Side-chain swaps in a nanobody designed against a universal stress protein

The nanobody covered a surface of a universal stress protein from a candidate division WOR-3 bacterium where exposed strands lie between helices, mixing aliphatic and aromatic side chains with charged ones. All structures and binding effects described here were computed, and none was measured in an experiment.

Target sequence, possibly a single domain: MIQRILLAINDPTRFRTIARWTIELAASCSAHLLVVYFLPDGNLMANISQTELKNKKIRKNSSQEEIAWQVLYHIEDEAFEQNVRISLIIETGEQFERLKELCNSYQIDLLVVSAESSQNVEKLIQYSPKPVIFFKSDKEV

Starting nanobody: DVQLQASGGGSVQAGGSLRLSCVASQNISGLHQMGWYRQVPGSQRERVALILRYWTPPAGSVEGRFTISRDNAKNSIYLQMNNLKPEDSAVYYCRAYRRGSYWGQGTQVTVSS

Modelled complex:
């Protein structure tokens, strides 16, 4: 039984089609949707010292975080319209390792990733801890 | 902005327990993501536990020894650390996400053998 679906997003310009499709899938399964957005400088967030957090570099990462929240809130609005329970996650660090951690920590039943924007397709095919859907669309927006 | 204040660190012998607390300046029920991180000098900061707005992880972290929890009435999250080992010695930080990332001041945990 699919009860928890994890959708991974890392492209703020190409997320609407995969998100809508995943929301419709979650609605059909009466599943909880978890959406993770990966920030482009993942190691920076994990390795930031307290001094660097106080520097202007935080504002640049906050701008990328602002973009991430815009994407996540858009997805949340669509999920609400379809009565899909949704949780929003921002992650940093190596995407494959973080996806493994999330799948285990939140007992994910199904992982959904973009076939075109996932940089680690081979690792997911070979080592994904959960069933995975590689979503592909000719004109994904 | 969200201000976070972590506390509960201290010295304990191996096998002991500590409970860390992190109090937020705003209602935590509106925060999408909070968590605990730790760092030893010279090493990268590592995530220890993560809690979501509507979902608490059903399993503990760090070999099942650490449990994150939330009390919305006290605007707090906690980290219950059991069966502590010397390698758990670190500065522990709480973190929250709400239209940005916010870090608390660290609290030192020292585990002696």
């Amino acid at each position: 039984m699919i009860q928890r679906i994890l959708l991974a997003i890392n492209d703020p310009t190409r997320f609407r089609t995969i998100a809508r499709w995943t929301i419709e899938l979650a609605a059909s399964c009466s599943a909880h949707l978890l959406v993770v957005y990966f920030l482009p400088d993942g190691n920076l967030m994990a390795n930031i010292s307290q001094t660097e957090l106080k520097n202007k570099k935080i504002r640049k990462n906050s701008s990328q975080e602002e973009i991430a929240w815009q994407v996540l809130y858009h997805i949340e609005d669509e999920a609400f319209e379809q009565n899909v329970r949704i949780s929003l996650i921002i992650e940093t660090g190596e995407q494959f390792e973080r996806l493994k951690e999330l799948c285990n920590s939140y007992q994910i039943d199904l992982l959904v990733v973009s076939a075109e924007s996932s940089q680690n397709v081979e690792k997911l095919i070979q080592y994904s801890p959960k069933p995975v859907i590689f979503f592909k669309s000719d004109k994904e927006v | 902005d969200v201000q976070l204040q972590a506390s509960g660190g201290g010295s304990v012998q191996a096998g002991g327990s500590l409970r860390l607390s992190c109090v937020a300046s705003q209602n935590i029920s509106g925060l999408h993501q909070m968590g605990w991180y730790r760092q030893v000098p010279g090493s990268q900061r590592e995530r220890v536990a993560l809690i979501l707005r509507y979902w608490t992880p059903p399993a503990g972290s760090v070999e099942g020894r650490f449990t994150i929890s939330r009390d919305n009435a006290k605007n707090s999250i906690y980290l219950q650390m059991n069966n502590l080992k010397p390698e758990d010695s670190a500065v522990y930080y709480c973190r929250a996400y709400r239209r940005g990332s916010y870090w608390g001041q660290g609290t030192q945990v020292t585990v002696s053998s």

Numbering runs sequentially along each chain and follows no antibody scheme. Each mutant was made from, and compared with, the best design so far, called the working design. Swapped residues are always the binder's.

(1) G100R replaced a CDR3 glycine that only grazed target E65 and W69. The mutant ranked higher and became the working design. The arginine brushed the same residues and target I58. A positive charge near E65 may have been favorable, although no salt bridge appeared.

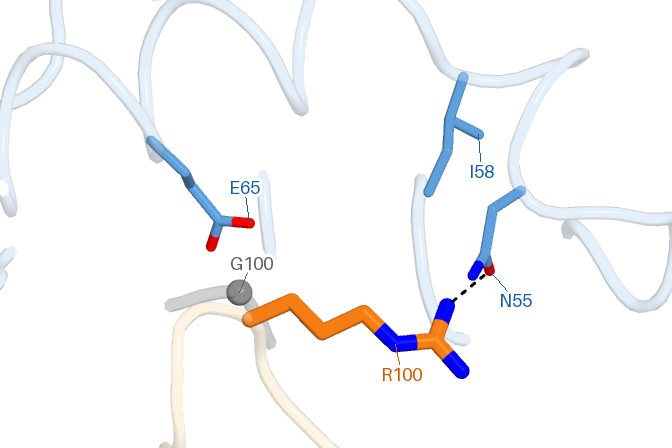
G100R near target N55, I58 and E65, with the old side chain gray, the new one orange and target residues blue. These views use one predicted model apiece and draw its polar contacts as dashes; the discussion ignores those that don't recur across predictions.

(2) Q33M/R95E changed a CDR1 glutamine that lay against target I89 and hydrogen-bonded to the backbone of target I90, along with a CDR3 arginine that skimmed target M45. The model judged this mutant far less likely to bind and could not place it reliably. Methionine lacks glutamine's hydrogen-bonding amide, but the charge reversal at 95 could also have been responsible.

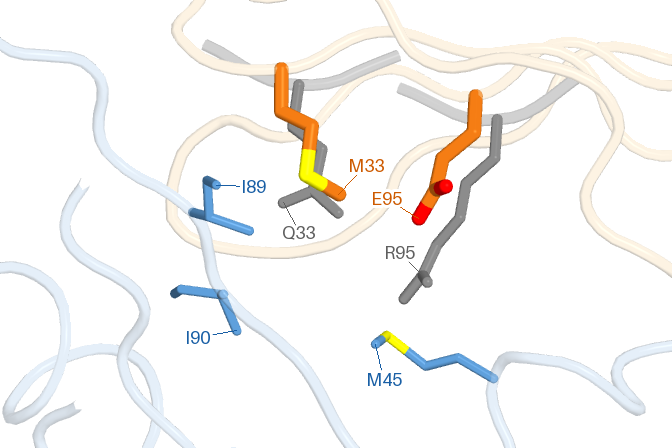
Q33M/R95E with target M45, I89 and I90.

(3) W55M/R98G altered a CDR2 tryptophan resting on target R4, H32, L34 and Y106, and a CDR3 arginine with no lasting target contact. The pair was predicted to stabilize the complex and was kept. M55 retained the tryptophan's partners, and G98 made a backbone hydrogen bond to target W69. Binder P58 gained packing on target Y106, while binder L52 left target L34. Glycine may have let CDR3 settle closer, or flexible methionine may have fitted better; the swaps were not separated.

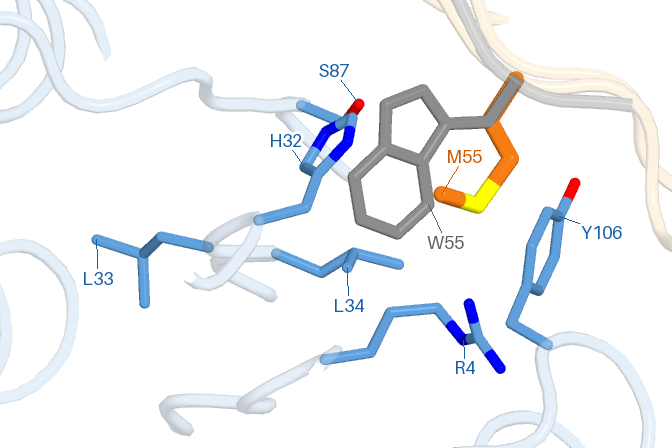
W55M among target R4, H32, L34, S87 and Y106.

(4) A59L enlarged a CDR2 alanine in light contact with target N104 and S105. It ranked far lower, and no dependable binding arrangement emerged. There was probably too little room for leucine against this helix.

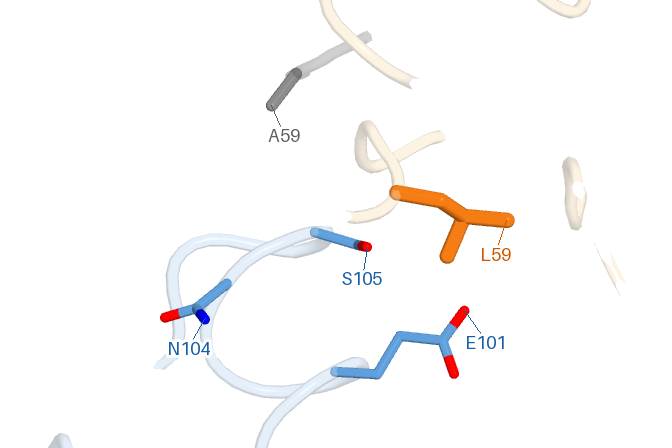
A59L, laid onto the earlier design's pose, beside target E101, N104 and S105.

(5) Q33E/Y54H replaced the glutamine contacting target I89 and I90, and a CDR2 tyrosine at the fringe of target H32, I86 and S87. Predicted binding was much weaker, with the binder's position left uncertain. Glutamate has nearly the shape of glutamine but cannot ordinarily donate a hydrogen bond, which may have mattered at the strand backbone. A contribution from Y54H could not be excluded.

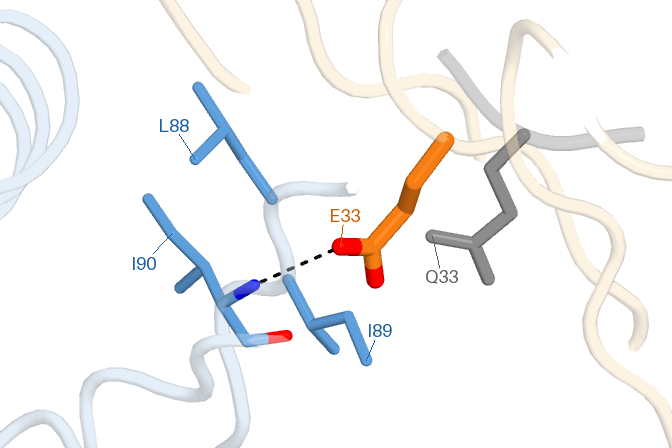
Q33E facing target L88, I89 and I90.

(6) Y97E exchanged a CDR3 tyrosine that leaned on target W69 and I90. The ranking was essentially unchanged, and the working design kept its tyrosine. The glutamate only just reached target I90, and binder S101 lost its backbone hydrogen bond to target E65. The contacts did not explain why these losses cost so little.

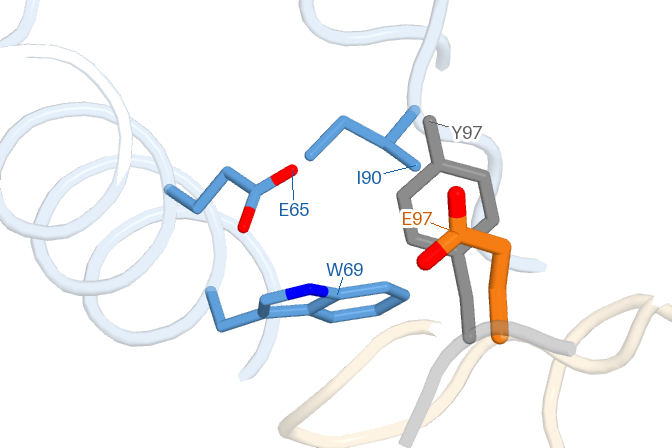
Y97E with target E65, W69 and I90.

(7) H32Q/Q33R/T56S removed a CDR1 histidine seated on target W69, Y73 and L88, the glutamine bonded to target I90, and a CDR2 threonine marginally touching target Y106. Together the swaps were expected to hurt badly, and the model found no convincing complex. Disturbing adjacent CDR1 contacts was a plausible cause, though no single swap could be blamed.

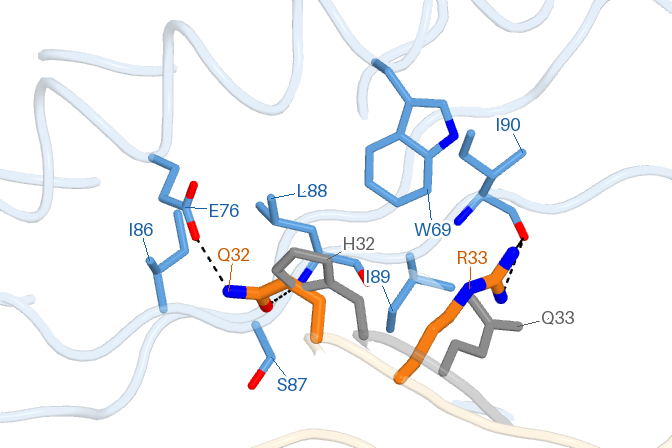
H32Q/Q33R near target W69, E76, L88, I89 and I90.

(8) R95K/R100H/S101P changed CDR3 around target E65, which both arginines grazed and the serine hydrogen-bonded through its backbone. The mutant was predicted to bind more tightly and became the working design. K95 made no persistent contact, and H100 and P101 only brushed E65. However, binder Y97 now packed on E65, and binder P58 on target R4. Proline may have stiffened the loop in a useful shape, but this mutant alone could not assign credit.

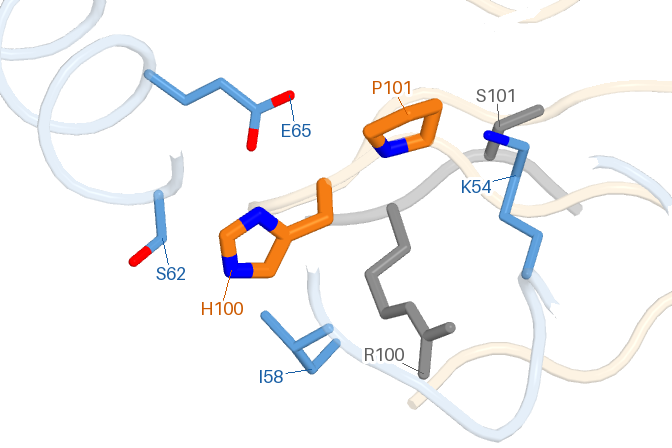
R100H/S101P near target K54, I58, S62 and E65.

(9) I51L/L52P altered a CDR2 isoleucine that skirted target Y106 and a leucine packed against target I89 and Y106. The swaps were predicted to destabilize the complex severely. Both positions kept their partners, but the binder shifted. Its L50, R53 and Y54 gained contacts with target E91, S87 and R85, respectively, while its M55, P57 and P58 lost those with target H32, Y106 and R4. Proline's backbone constraint may have reshaped CDR2, although it was not tested alone.

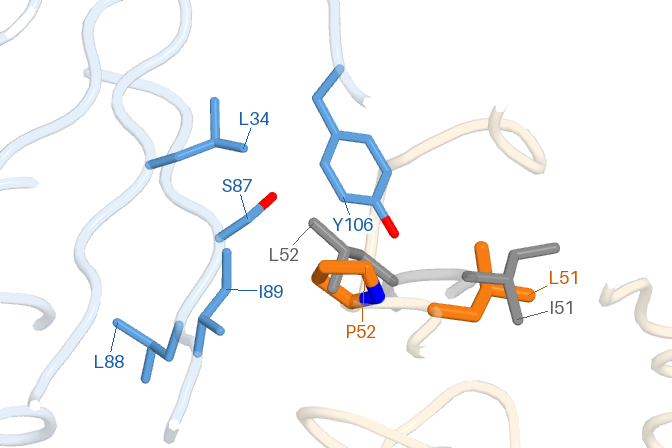
I51L/L52P beside target L34, S87, I89 and Y106.

(10) H32P replaced the histidine that packed on target W69, Y73 and L88 and by now also hydrogen-bonded to Y73. The mutant ranked lower. Proline held on to W69 alone, probably because it lacked histidine's reach and polar ring. Binder P57 and A59 gained contacts with target S105, and binder P58 left target R4.

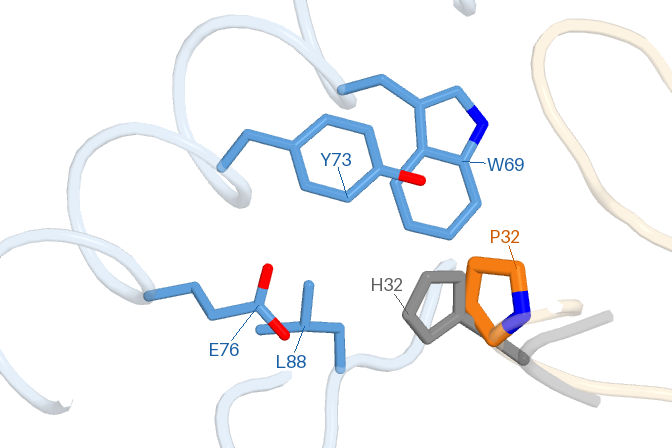
H32P with target W69, Y73, E76 and L88.

(11) L50Y/Y97L changed a CDR2 leucine whose backbone hydrogen-bonded to target Y106, and the tyrosine lying on target E65 and I90. Binding became much less likely, by the model, which settled on no trustworthy placement. Crowding at 50, lost packing at 97, or both could have been responsible.

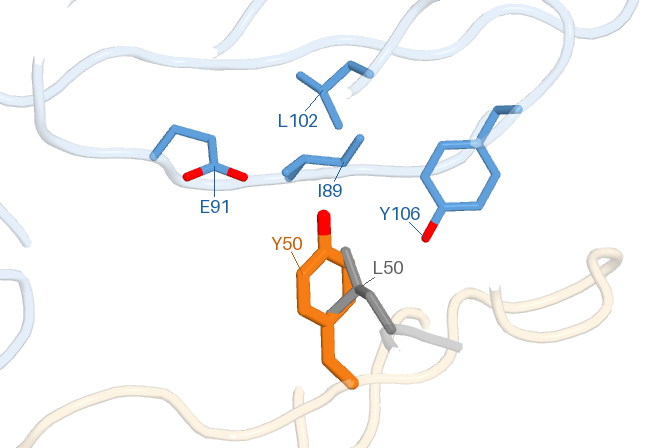
L50Y near target I89, E91, L102 and Y106.

(12) P101S restored serine in place of the proline that lightly touched target E65. The reversion ranked far lower. Serine hydrogen-bonded to E65, yet binder Y97 lost its packing there, binder H32 its bond to target Y73, and binder P58 its contact with target R4. This isolated the value of proline in this background and suggested that loop shape mattered more than the local hydrogen bond.

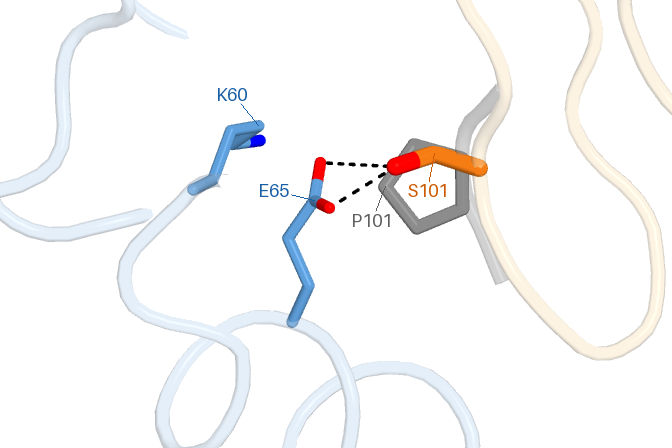
P101S near target K60 and E65, with the old binder laid onto the new pose.

(13) P57S replaced a CDR2 proline set against target Y106. Much weaker binding was predicted, and the complex could not be modelled with confidence. Serine presumably gave up both nonpolar packing on the aromatic ring and a restraint on the loop.

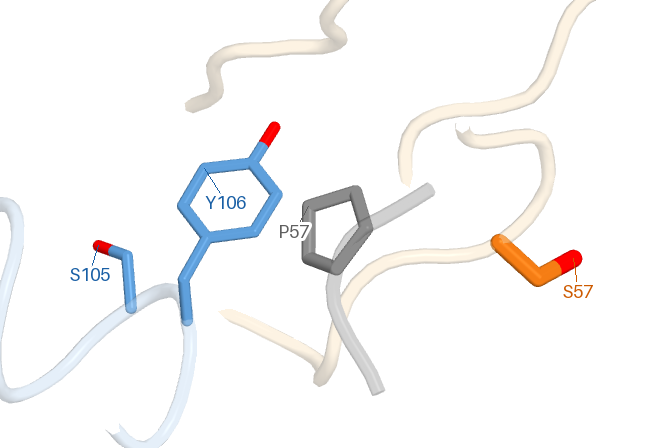
P57S, laid onto the earlier design's pose, beside target S105 and Y106.

(14) Y97F removed only the hydroxyl from the tyrosine contacting target E65 and I90. It was expected to hurt greatly. Phenylalanine merely grazed target W69, and binder H32 lost its hydrogen bond to target Y73. A ring alone was evidently insufficient. A polar tip may have helped position the side chain, which would fit the earlier tolerance of glutamate, although that was in a different CDR3 background.

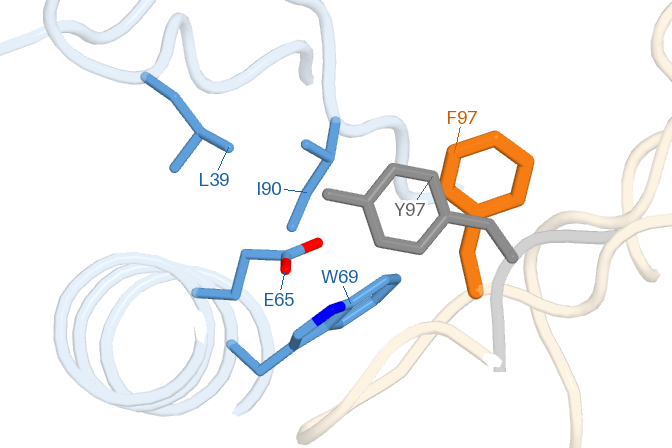
Y97F with target L39, E65, W69 and I90.

(15) Y97D put a short acid in place of the same tyrosine on target E65 and I90. The model predicted strong destabilization. Aspartate had no stable target contact; binder P57 and A59 picked up target S105, and binder P58 left target R4. Aspartate may have been too short where glutamate had just reached I90, or the remodelled CDR3 may have depended more on tyrosine.

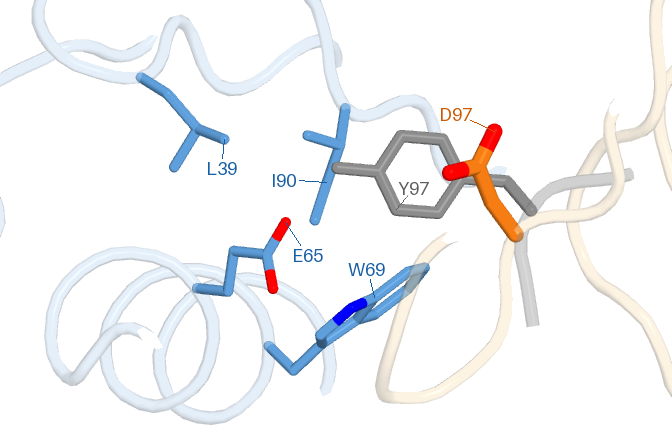
Y97D with target L39, E65, W69 and I90.

(16) G30N replaced a CDR1 glycine that made no sustained contact with the target. The mutant ranked higher and was carried forward. Asparagine also stayed clear, but binder A59 packed on target S105 and formed a backbone-to-backbone hydrogen bond with it, while binder P58 left target R4. Those changes had also appeared in lower-ranking mutants, so they did not explain the gain. An effect on CDR1 conformation was possible.

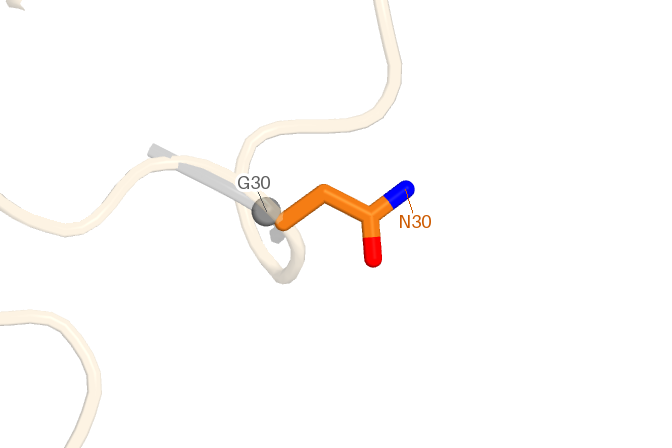
G30N, with no target residue close enough to be drawn.

(17) S29Y enlarged the neighboring serine, which likewise had no regular target partner. The mutant was far less likely to bind, by the model. Tyrosine made no steady contact either, yet binder L52 lost its packing on target S87 and its backbone bond to target Y106, and binder A59 lost its bond to target S105. The bulky ring may have acted indirectly by rearranging the loops.

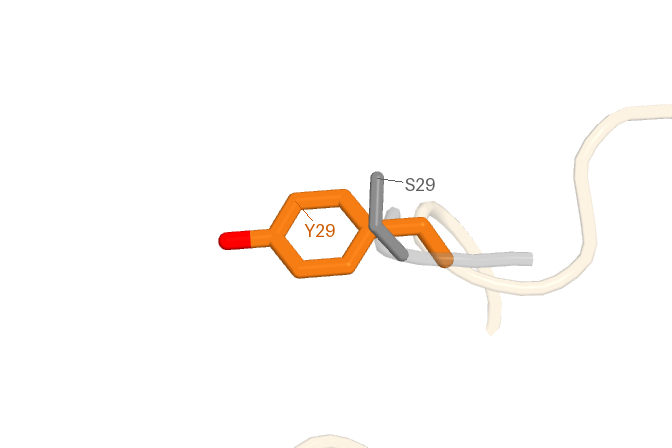
S29Y, with no target residue close enough to be drawn.

The best design overall was mutant 16, carrying G30N/W55M/R95K/R98G/R100H/S101P. It ranked far higher than the start, and its interface was predicted with confidence.

Final nanobody: DVQLQASGGGSVQAGGSLRLSCVASQNISNLHQMGWYRQVPGSQRERVALILRYMTPPAGSVEGRFTISRDNAKNSIYLQMNNLKPEDSAVYYCKAYGRHPYWGQGTQVTVSS

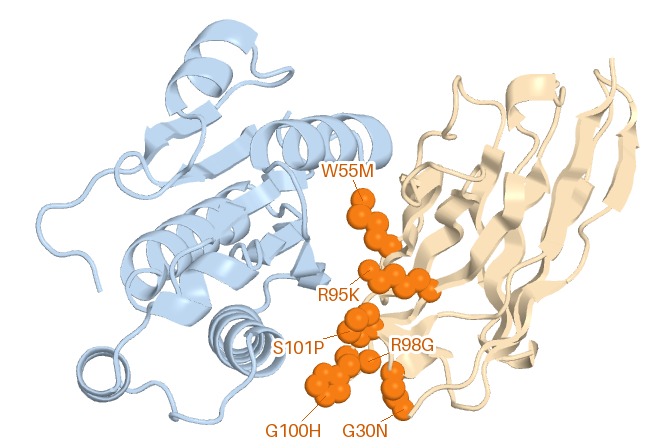
The final complex, with the target pale blue, the binder pale orange and side chains that differ from the start as orange spheres.

Against this target, the predictions favored a CDR1 with histidine at 32, spanning target W69, Y73 and L88, and glutamine at 33, bonding to the target I90 backbone, although Q33 was never swapped alone. In CDR2 they favored nonpolar side chains around target Y106, namely L52, M55, P57 and P58, with a small alanine at 59 against target S105. Binder R47, never varied, formed salt bridges with target E91 and E101 despite lying near the like charge of target R98.

In CDR3, the favored arrangement had tyrosine at 97 on target E65 and I90, backbone bonds from G98 and R99 to target W69, and proline at 101. The predictions argued against bulk at binder positions 29 and 59, proline at 32, serine at 57 or 101, and phenylalanine or aspartate at 97. Overall, they appeared to reward loop shapes that preserved these contacts together more than any single added hydrogen bond.